# Nanobody design against a bacterial family 2 glycosyl transferase

Target, a bacterial family 2 glycosyl transferase (possibly one domain of it): MRVSLIITTYNWQEALALVLASALRQTRLPDEIIVADDGSADGTSELVREVARQTPIPVHHCWQEDKGFRAARARNRAIAAATGEYVILIDGDIVPDRHFIEDHLLAARQGFFVQGGRVLLDQRRTRELLAGREVNLSFFARGLANRKNALRSRLLSLFFSCQAHGLSGIKTCNFAFFRADALAVNGFAEDFEGWGREDSDFAARLLNYGSRRWNLRFQAVAFHLYHPVQSRERLPANDTLLARTVTDNLVWCVNGIQKSTIESQKQ

Starting nanobody: EVQLVESGGGLVQPGGSLRLSCVGSGRFYNVGSMGWYRQAPGQEPEFLARIYALGLTTYADSVKGRFTISRDLAKSTVYLQMDYLKPEDTAVYYCNARMSPRGDKAWGQGTQVTVSS

Backbone model:
Amino acid sequence: MRVSLIITTYNWQEALALVLASALRQTRLPDEIIVADDGSADGTSELVREVARQTPIPVHHCWQEDKGFRAARARNRAIAAATGEYVILIDGDIVPDRHFIEDHLLAARQGFFVQGGRVLLDQRRTRELLAGREVNLSFFARGLANRKNALRSRLLSLFFSCQAHGLSGIKTCNFAFFRADALAVNGFAEDFEGWGREDSDFAARLLNYGSRRWNLRFQAVAFHLYHPVQSRERLPANDTLLARTVTDNLVWCVNGIQKSTIESQKQ
Amino acid sequence: EVQLVESGGGLVQPGGSLRLSCVGSGRFYNVGSMGWYRQAPGQEPEFLARIYALGLTTYADSVKGRFTISRDLAKSTVYLQMDYLKPEDTAVYYCNARMSPRGDKAWGQGTQVTVSS
Repeated sequence: MRVSLIITTYNWQEALALVLASALRQTRLPDEIIVADDGSADGTSELVREVARQTPIPVHHCWQEDKGFRAARARNRAIAAATGEYVILIDGDIVPDRHFIEDHLLAARQGFFVQGGRVLLDQRRTRELLAGREVNLSFFARGLANRKNALRSRLLSLFFSCQAHGLSGIKTCNFAFFRADALAVNGFAEDFEGWGREDSDFAARLLNYGSRRWNLRFQAVAFHLYHPVQSRERLPANDTLLARTVTDNLVWCVNGIQKSTIESQKQ
Repeated sequence: EVQLVESGGGLVQPGGSLRLSCVGSGRFYNVGSMGWYRQAPGQEPEFLARIYALGLTTYADSVKGRFTISRDLAKSTVYLQMDYLKPEDTAVYYCNARMSPRGDKAWGQGTQVTVSS
């Protein structure tokens, strides 16, 4: 099964470098990498170009003009460009464990999308990793939040991974799905701008489509670099958009990958 | 504060080699990547090379294949090996550190490289 790794990024070339280097050290390599760039103006373009030259794995830079926080659009453009049957989606500050791709592929099952977990790093551990120093990332290490998520065990995964039925804990920073299912719901709703809720809306429409949520525990381990809190100014408007999707059981979003002109269903 | 001190510049004949060093000190724990730039008189500064975590490197097309960036984390030192030097490589060479995540920059004082017969 071919897999596309999509990495969302904005103006943090050092984090992206670490994430890309880690993605190229996987026990099972992705079949392609797509950098979904929400308008970086730093050295990101040069970095992606150089990484692409250093590996036989296709690495594509999918850049869009910076018009604020538009992660949904950046992800949609990457999903549209993807050639893999299966898509793994992470943020450009998510450092995958060595078995991350392998573990996601083992969990892949038709009719499901996968919500993975993350370990939160404090500021000190983040600086050490970005500087290239050896950092203890085991369960017992200092500076971890959600430290149970640093354990990798197939046995624990069999006991604790489960189907979930709601939107609580949806985060597309460690998320996987079949590309065909994303197309069936028309990807992310691009009406979501600014931080928040575009990921929950996507998951809601997958659930309404008939896909099921699998919470993957103790596999596909990923470490989230520390970063300053994003503006939440748009969150009330985004909550209103999400509420409509849930209340009306929407599947297809009008402003998604395909820009539909069909307005007759608004009644 | 991060302090950077370059050394290893000098006069060299065309076709020769030089190795620049940049020793970092101070609050170096905030550094996310290290790079080299150069500036000739009357010119804009030119990016040459950068090194990231896990040994990932990038190079400007003008120096790719001739220049090699490397570092020694234990010594807080970054190097630029310059081979097959040409008169157009004559410039002041600056070491640069980018702080992460904000992208603030620290610069060294520069070291003169002169390529002349």

The site is largely helical, with two main stretches on the target: Trp12 to Arg25 and Glu46 to Gln54. Beside them lies a patch running from Gln123 to Arg133. The nanobody starts with CDR2 against the two stretches, CDR1 at Glu14 and Arg127, and CDR3 at Trp12, Gln13 and Glu14.

Residues are numbered sequentially along each chain, not by an antibody scheme. All structures and outcomes here are computed, and none is measured. Each trial mutates the nanobody and is compared with the incumbent, the best design so far.

## 1. Y29E

Y29E leaves the modelled interaction about the same. In CDR1, Tyr29 rests against the target's Arg127. Glutamate keeps that contact and adds a backbone hydrogen bond, but forms no salt bridge, and neighbouring Asn30 loses its own bond to Arg127. Gain and loss may cancel. The starting design remains the incumbent.

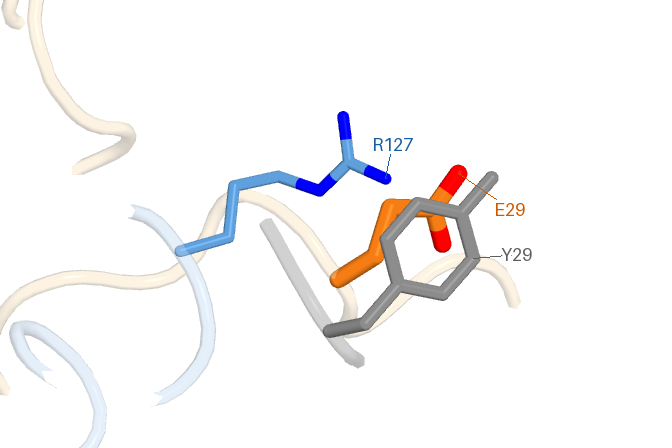
Y29E beside Arg127, with the old side chain in gray, the new one in orange and the target in blue. In every panel, a dashed line is a polar contact in that particular model; the text goes by what most predictions agree on, which may be fewer bonds.

## 2. N30E

With N30E, the modelled interaction gets stronger. Asn30 in CDR1 hydrogen-bonds to the target's Arg127, whereas glutamate only grazes it. Elsewhere, the binder's Ser100 gains contact with the target's Glu14. A negative charge near arginine may help, but the contacts do not clearly explain the gain. N30E is carried forward.

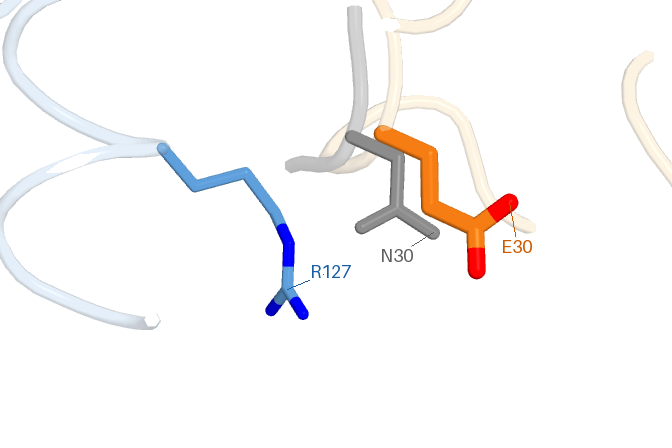
N30E and the target's Arg127.

## 3. T58D and Y59W

T58D and Y59W together weaken the modelled interaction. Thr58 in CDR2 lies against the target's Leu47 and Glu50. Aspartate contacts Glu46 instead and brings its negative charge close to Glu50, while residue 59 only brushes Glu50 as either aromatic. Repulsion is a plausible cause, though neither mutation is tested alone. Both are dropped.

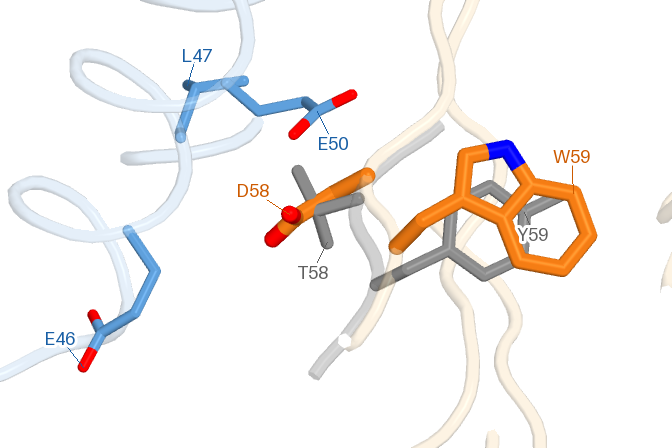
T58D and Y59W with the target's Glu46, Leu47 and Glu50.

## 4. Y52S and S100D

Combining Y52S with S100D makes the modelled interaction much weaker, and no reliable binding pose emerges. In the incumbent, CDR2's Tyr52 hydrogen-bonds to the target's Gln13 and also touches Glu14, Ala17 and Leu47. CDR3's Ser100 bonds to Trp12 and touches Glu14. Losing the ring, placing an acid near Glu14, or both could be responsible. Neither mutation is kept.

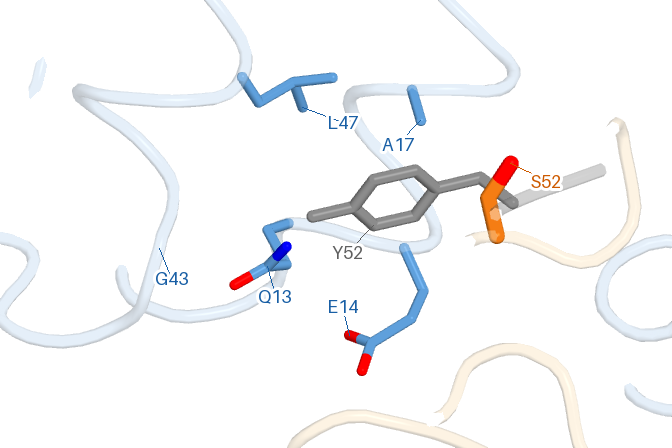
Y52S with the target's Gln13, Glu14, Ala17 and Leu47.

## 5. S100A

S100A gives a weaker modelled interaction. Without its hydroxyl, residue 100 loses the hydrogen bond to the target's Trp12 and meets Leu130 instead of Glu14. The binder's Pro101 gains a backbone bond to Trp12 and Glu30 settles against Arg127, but framework Leu73 leaves Gly132. The serine's bond seems useful in this version of CDR3, and the incumbent stands.

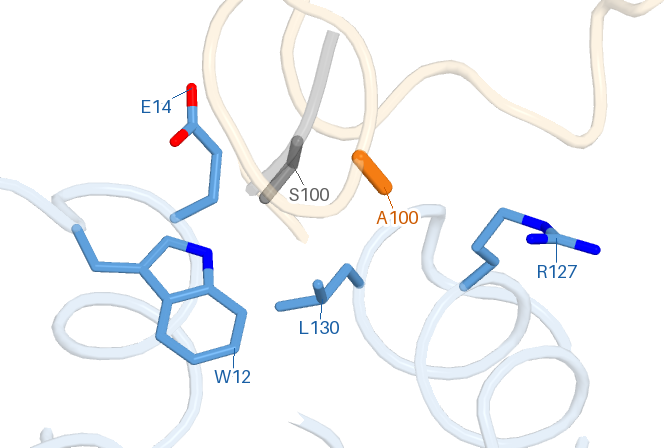
S100A among the target's Trp12, Glu14, Arg127 and Leu130.

## 6. L54S and R98K

Under L54S and R98K, the modelled interaction weakens sharply, leaving no dependable pose. Leu54 in CDR2 normally covers the target's Leu18, Ala21 and Arg25, with a backbone bond to Arg25. Arg98 in CDR3 touches Gln13 and forms a salt bridge with Glu14. Serine gives up hydrophobic surface, and lysine keeps the charge but offers fewer hydrogen-bond donors. Their effects cannot be separated, and both are discarded.

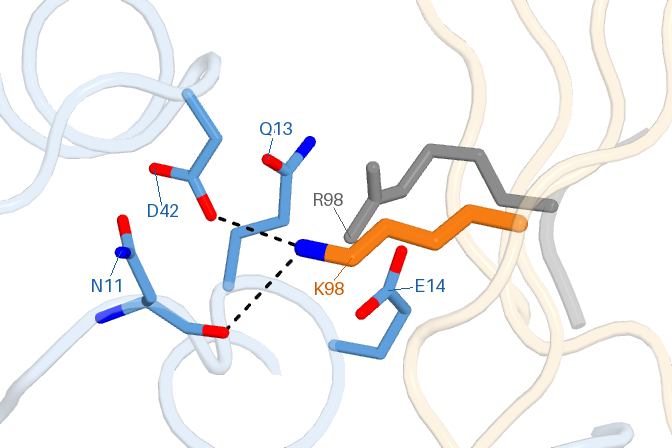
R98K near the target's Gln13, Glu14 and Asp42.

## 7. P101F

P101F strengthens the modelled interaction. In CDR3, proline touches only the target's Trp12, while phenylalanine also reaches Gln123, Thr126, Arg127 and Tyr226. Filling this partly aromatic pocket probably accounts for the gain. Next door, Ser100 now bonds to Trp12 through its backbone instead of its side chain, and trades Glu14 for Leu130. P101F joins N30E in the incumbent.

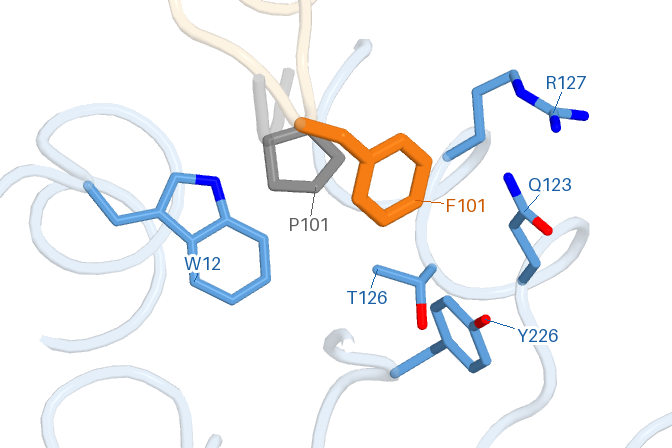
P101F with the target's Trp12, Gln123, Thr126, Arg127 and Tyr226.

## 8. T58I and S100A

The modelled interaction gets stronger with T58I and S100A. Both positions keep their target partners: Leu47 and Glu50 for residue 58, and Leu130 plus the backbone bond to Trp12 for residue 100. Isoleucine may suit Leu47 better than threonine does. Unlike in trial 5, the serine hydroxyl has no bond to the target left to lose, which may make alanine acceptable. Neither mutation can take sole credit, and both are kept.

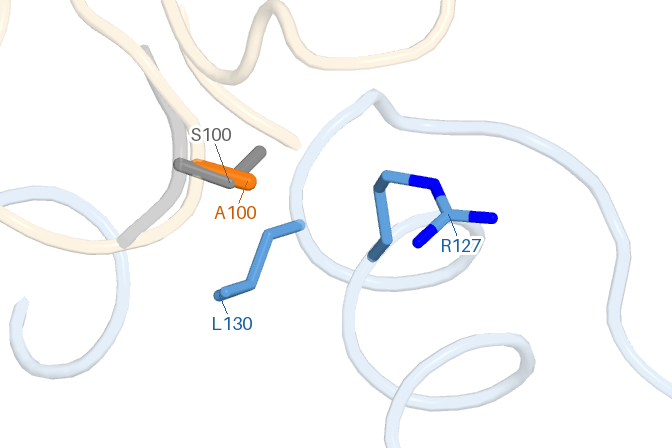
S100A beside the target's Arg127 and Leu130.

## 9. S33K

S33K makes the modelled interaction far weaker, with no trustworthy pose. Ser33 in CDR1 sits against the target's Glu14 and hydrogen-bonds to it. Lysine complements that acid in charge, but is probably too long for the space and may repel the binder's Arg98, which shares Glu14. Serine stays.

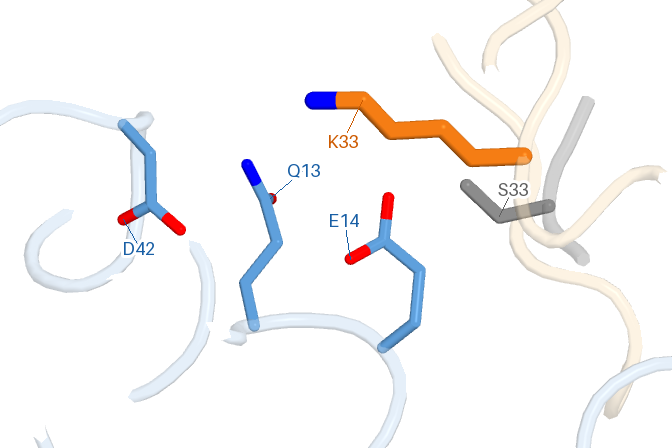
S33K near the target's Gln13, Glu14 and Asp42.

## 10. Y52W and A53Y

Pairing Y52W with A53Y greatly weakens the modelled interaction, and the binder cannot be placed with confidence. Tyr52 ordinarily bonds to the target's Gln13 and lies against Ala17 and Leu47, while Ala53 touches Leu130. Two enlarged neighbours may overcrowd CDR2, although either alone might be enough. The pair is set aside.

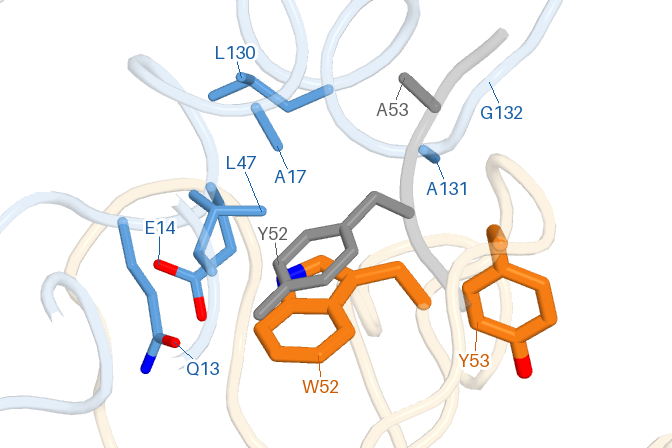
Y52W and A53Y with the target's Gln13, Ala17, Leu47 and Leu130.

## 11. G32R

After G32R, the modelled interaction is much weaker. Gly32 in CDR1 makes only glancing contact with the target's Glu14, Leu130 and Ala131. Arginine presses against all three and bonds to the backbone of Arg127. However, the binder's Tyr29 loses Arg127, Leu54 loses Ala21, and Ala53 shifts from Leu130 to Ala131. The added bulk appears to unseat its neighbours, and glycine is retained.

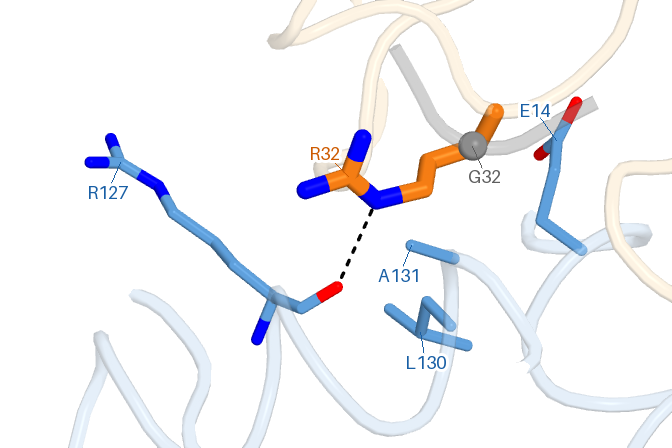
G32R among the target's Glu14, Arg127, Leu130 and Ala131.

## 12. Y29D and D104G

Y29D with D104G leaves the modelled interaction essentially unchanged. Aspartate at 29 scarcely reaches the target's Arg127, and CDR3 residue 104 has no lasting target contact before or after. Taken with trial 1, this suggests that the Tyr29 ring is dispensable. The incumbent holds.

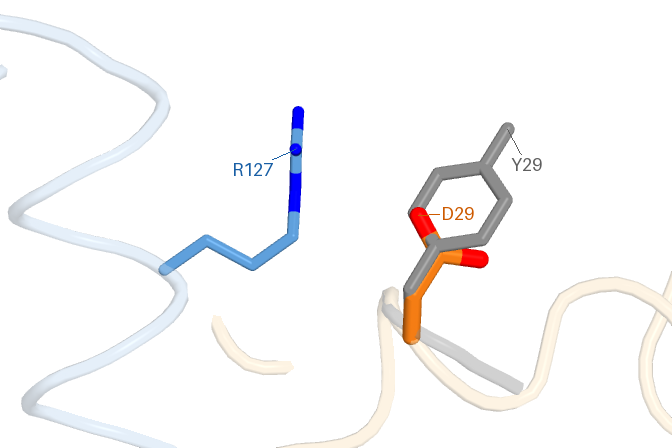
Y29D and the target's Arg127.

## 13. S33N

S33N brings a large weakening of the modelled interaction. Asparagine still hydrogen-bonds to the target's Glu14, but loses serine's snug contact with it, as does the binder's Arg98. With lysine also faring poorly, the likely constraint at 33 is size, even when the bond survives. The mutation is dropped.

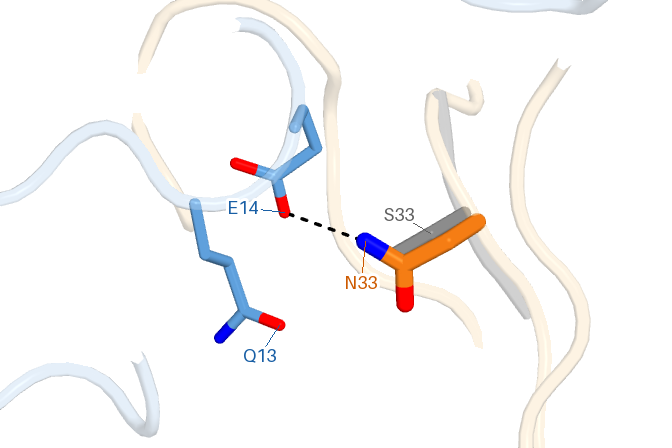
S33N beside the target's Gln13 and Glu14.

## 14. A53L

With A53L, the modelled interaction becomes far weaker. Residue 53 moves from the target's Leu130 to Ala131. The binder's Ile58 gains Glu46, but Tyr29, Leu54 and Leu56 lose Arg127, Ala21 and Ala17 respectively. Leucine seems to wedge the surfaces apart, which also fits the result with tyrosine here in trial 10. Alanine stays.

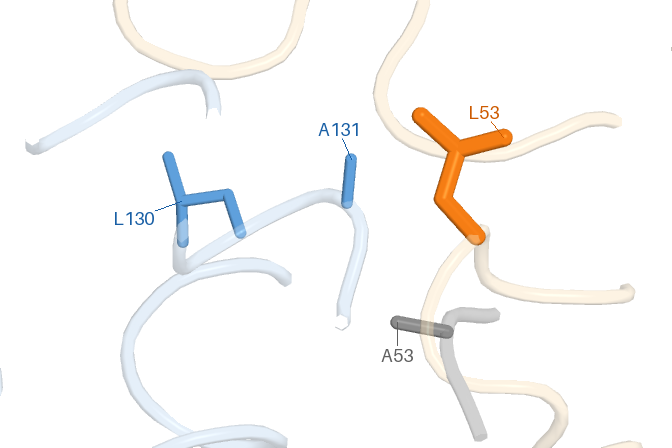
A53L near the target's Leu130 and Ala131, with the old binder laid onto the new pose.

## 15. F101L

F101L makes little difference to the modelled interaction. Leucine keeps the target's Gln123, Thr126 and Arg127 but loses Trp12 and Tyr226. Since proline reaches none of the first three, hydrophobic bulk against that helix may matter more than an aromatic ring. The incumbent keeps Phe101.

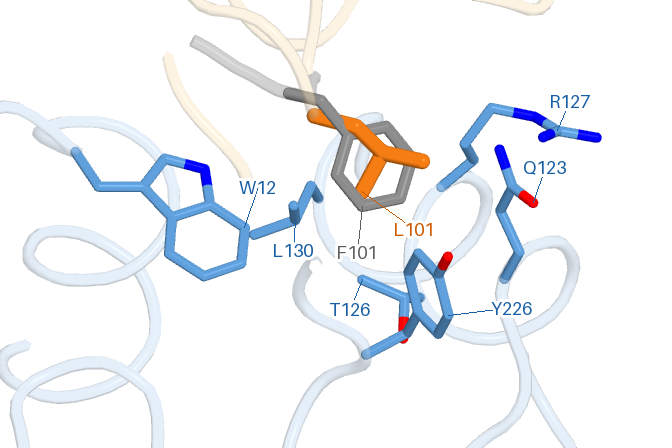
F101L with the target's Trp12, Gln123, Thr126, Arg127 and Tyr226.

## 16. Y52I

Y52I weakens the modelled interaction greatly. Isoleucine still touches the target's Gln13, but loses the hydrogen bond and the contacts with Ala17 and Leu47. Around it, the binder's Leu54 leaves Ala21 and Leu56 leaves Ala17 and Val51, while Ala53 and Ile58 pick up Ala131 and Glu46. Tyrosine's shape and hydroxyl appear to seat CDR2 as a whole, so it is retained.

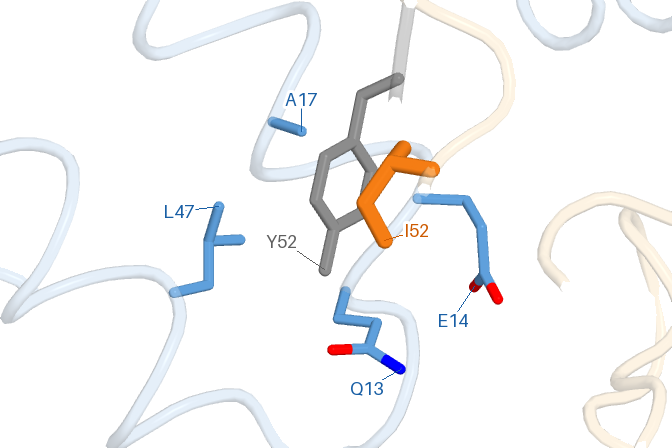
Y52I with the target's Gln13, Glu14, Ala17 and Leu47.

## 17. Y59R and R102T

The modelled interaction holds roughly steady with Y59R and R102T. Arginine at 59, like tyrosine, only skims the target's Glu50, and framework Lys64 loses its salt bridge to that residue. In CDR3, residue 102 has no persistent target contact either way. Both positions seem peripheral, and neither mutation is adopted.

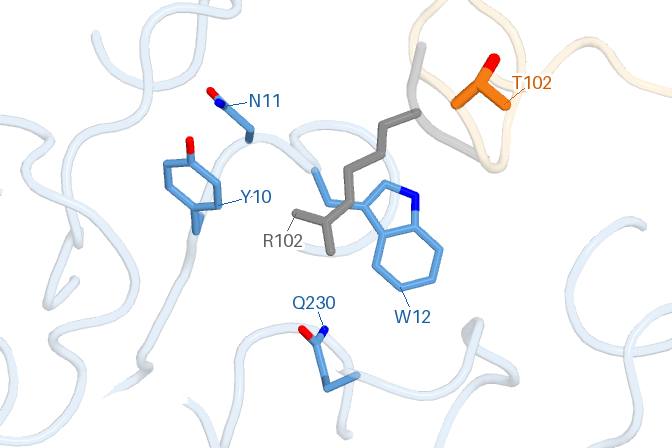
R102T with the target's Tyr10, Asn11, Trp12 and Gln230.

## The resulting design

The best design overall comes from trial 8 and carries N30E, T58I, S100A and P101F. Its modelled interaction is much stronger than the starting design's, and its interface is predicted with confidence.

Final nanobody: EVQLVESGGGLVQPGGSLRLSCVGSGRFYEVGSMGWYRQAPGQEPEFLARIYALGLTIYADSVKGRFTISRDLAKSTVYLQMDYLKPEDTAVYYCNARMAFRGDKAWGQGTQVTVSS

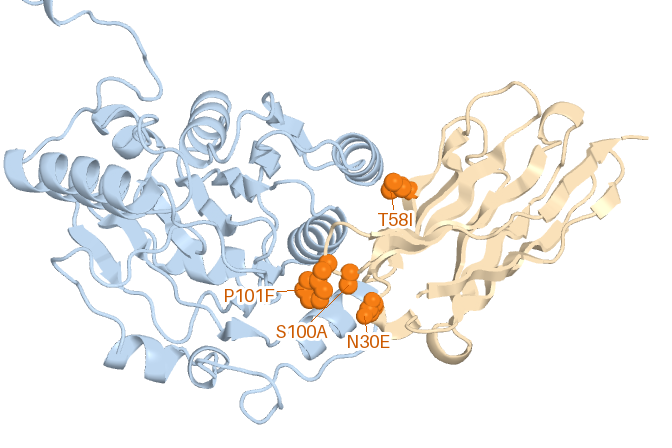
The final complex, with the target in pale blue, the binder in pale orange and the side chains that differ from the start as orange spheres.

## What this target wants from a binder

The predictions favor a close-fitting core. Tyr52 bonds to the target's Gln13 and spans Ala17 and Leu47, while the binder's Leu54, Leu56 and Ile58 cover the hydrophobic helix faces at Leu18, Ala21, Ala17, Val51 and Leu47. Small residues are preferred at binder positions 32, 33 and 53, with Ser33 bonding to the target's Glu14.

In CDR3, they favor a sizeable hydrophobic residue at 101, phenylalanine or leucine, against the target's Gln123, Thr126 and Arg127. Alanine at 100 appears in the best design alongside Phe101 and Ile58, but is unfavorable in the earlier loop with Pro101. The binder's Arg98 forms salt bridges with the target's Glu14 and Asp42, and framework Asp61 and Lys64 pair with Arg53 and Glu50, though no trial isolates these charges. Glutamate is favored at 30 for unclear reasons, and positions 29, 59, 102 and 104 look tolerant.

The predictions argue against enlarging residues 32, 33 or 53, against replacing Tyr52, and, less certainly, against an acid at 58 beside the target's Glu50.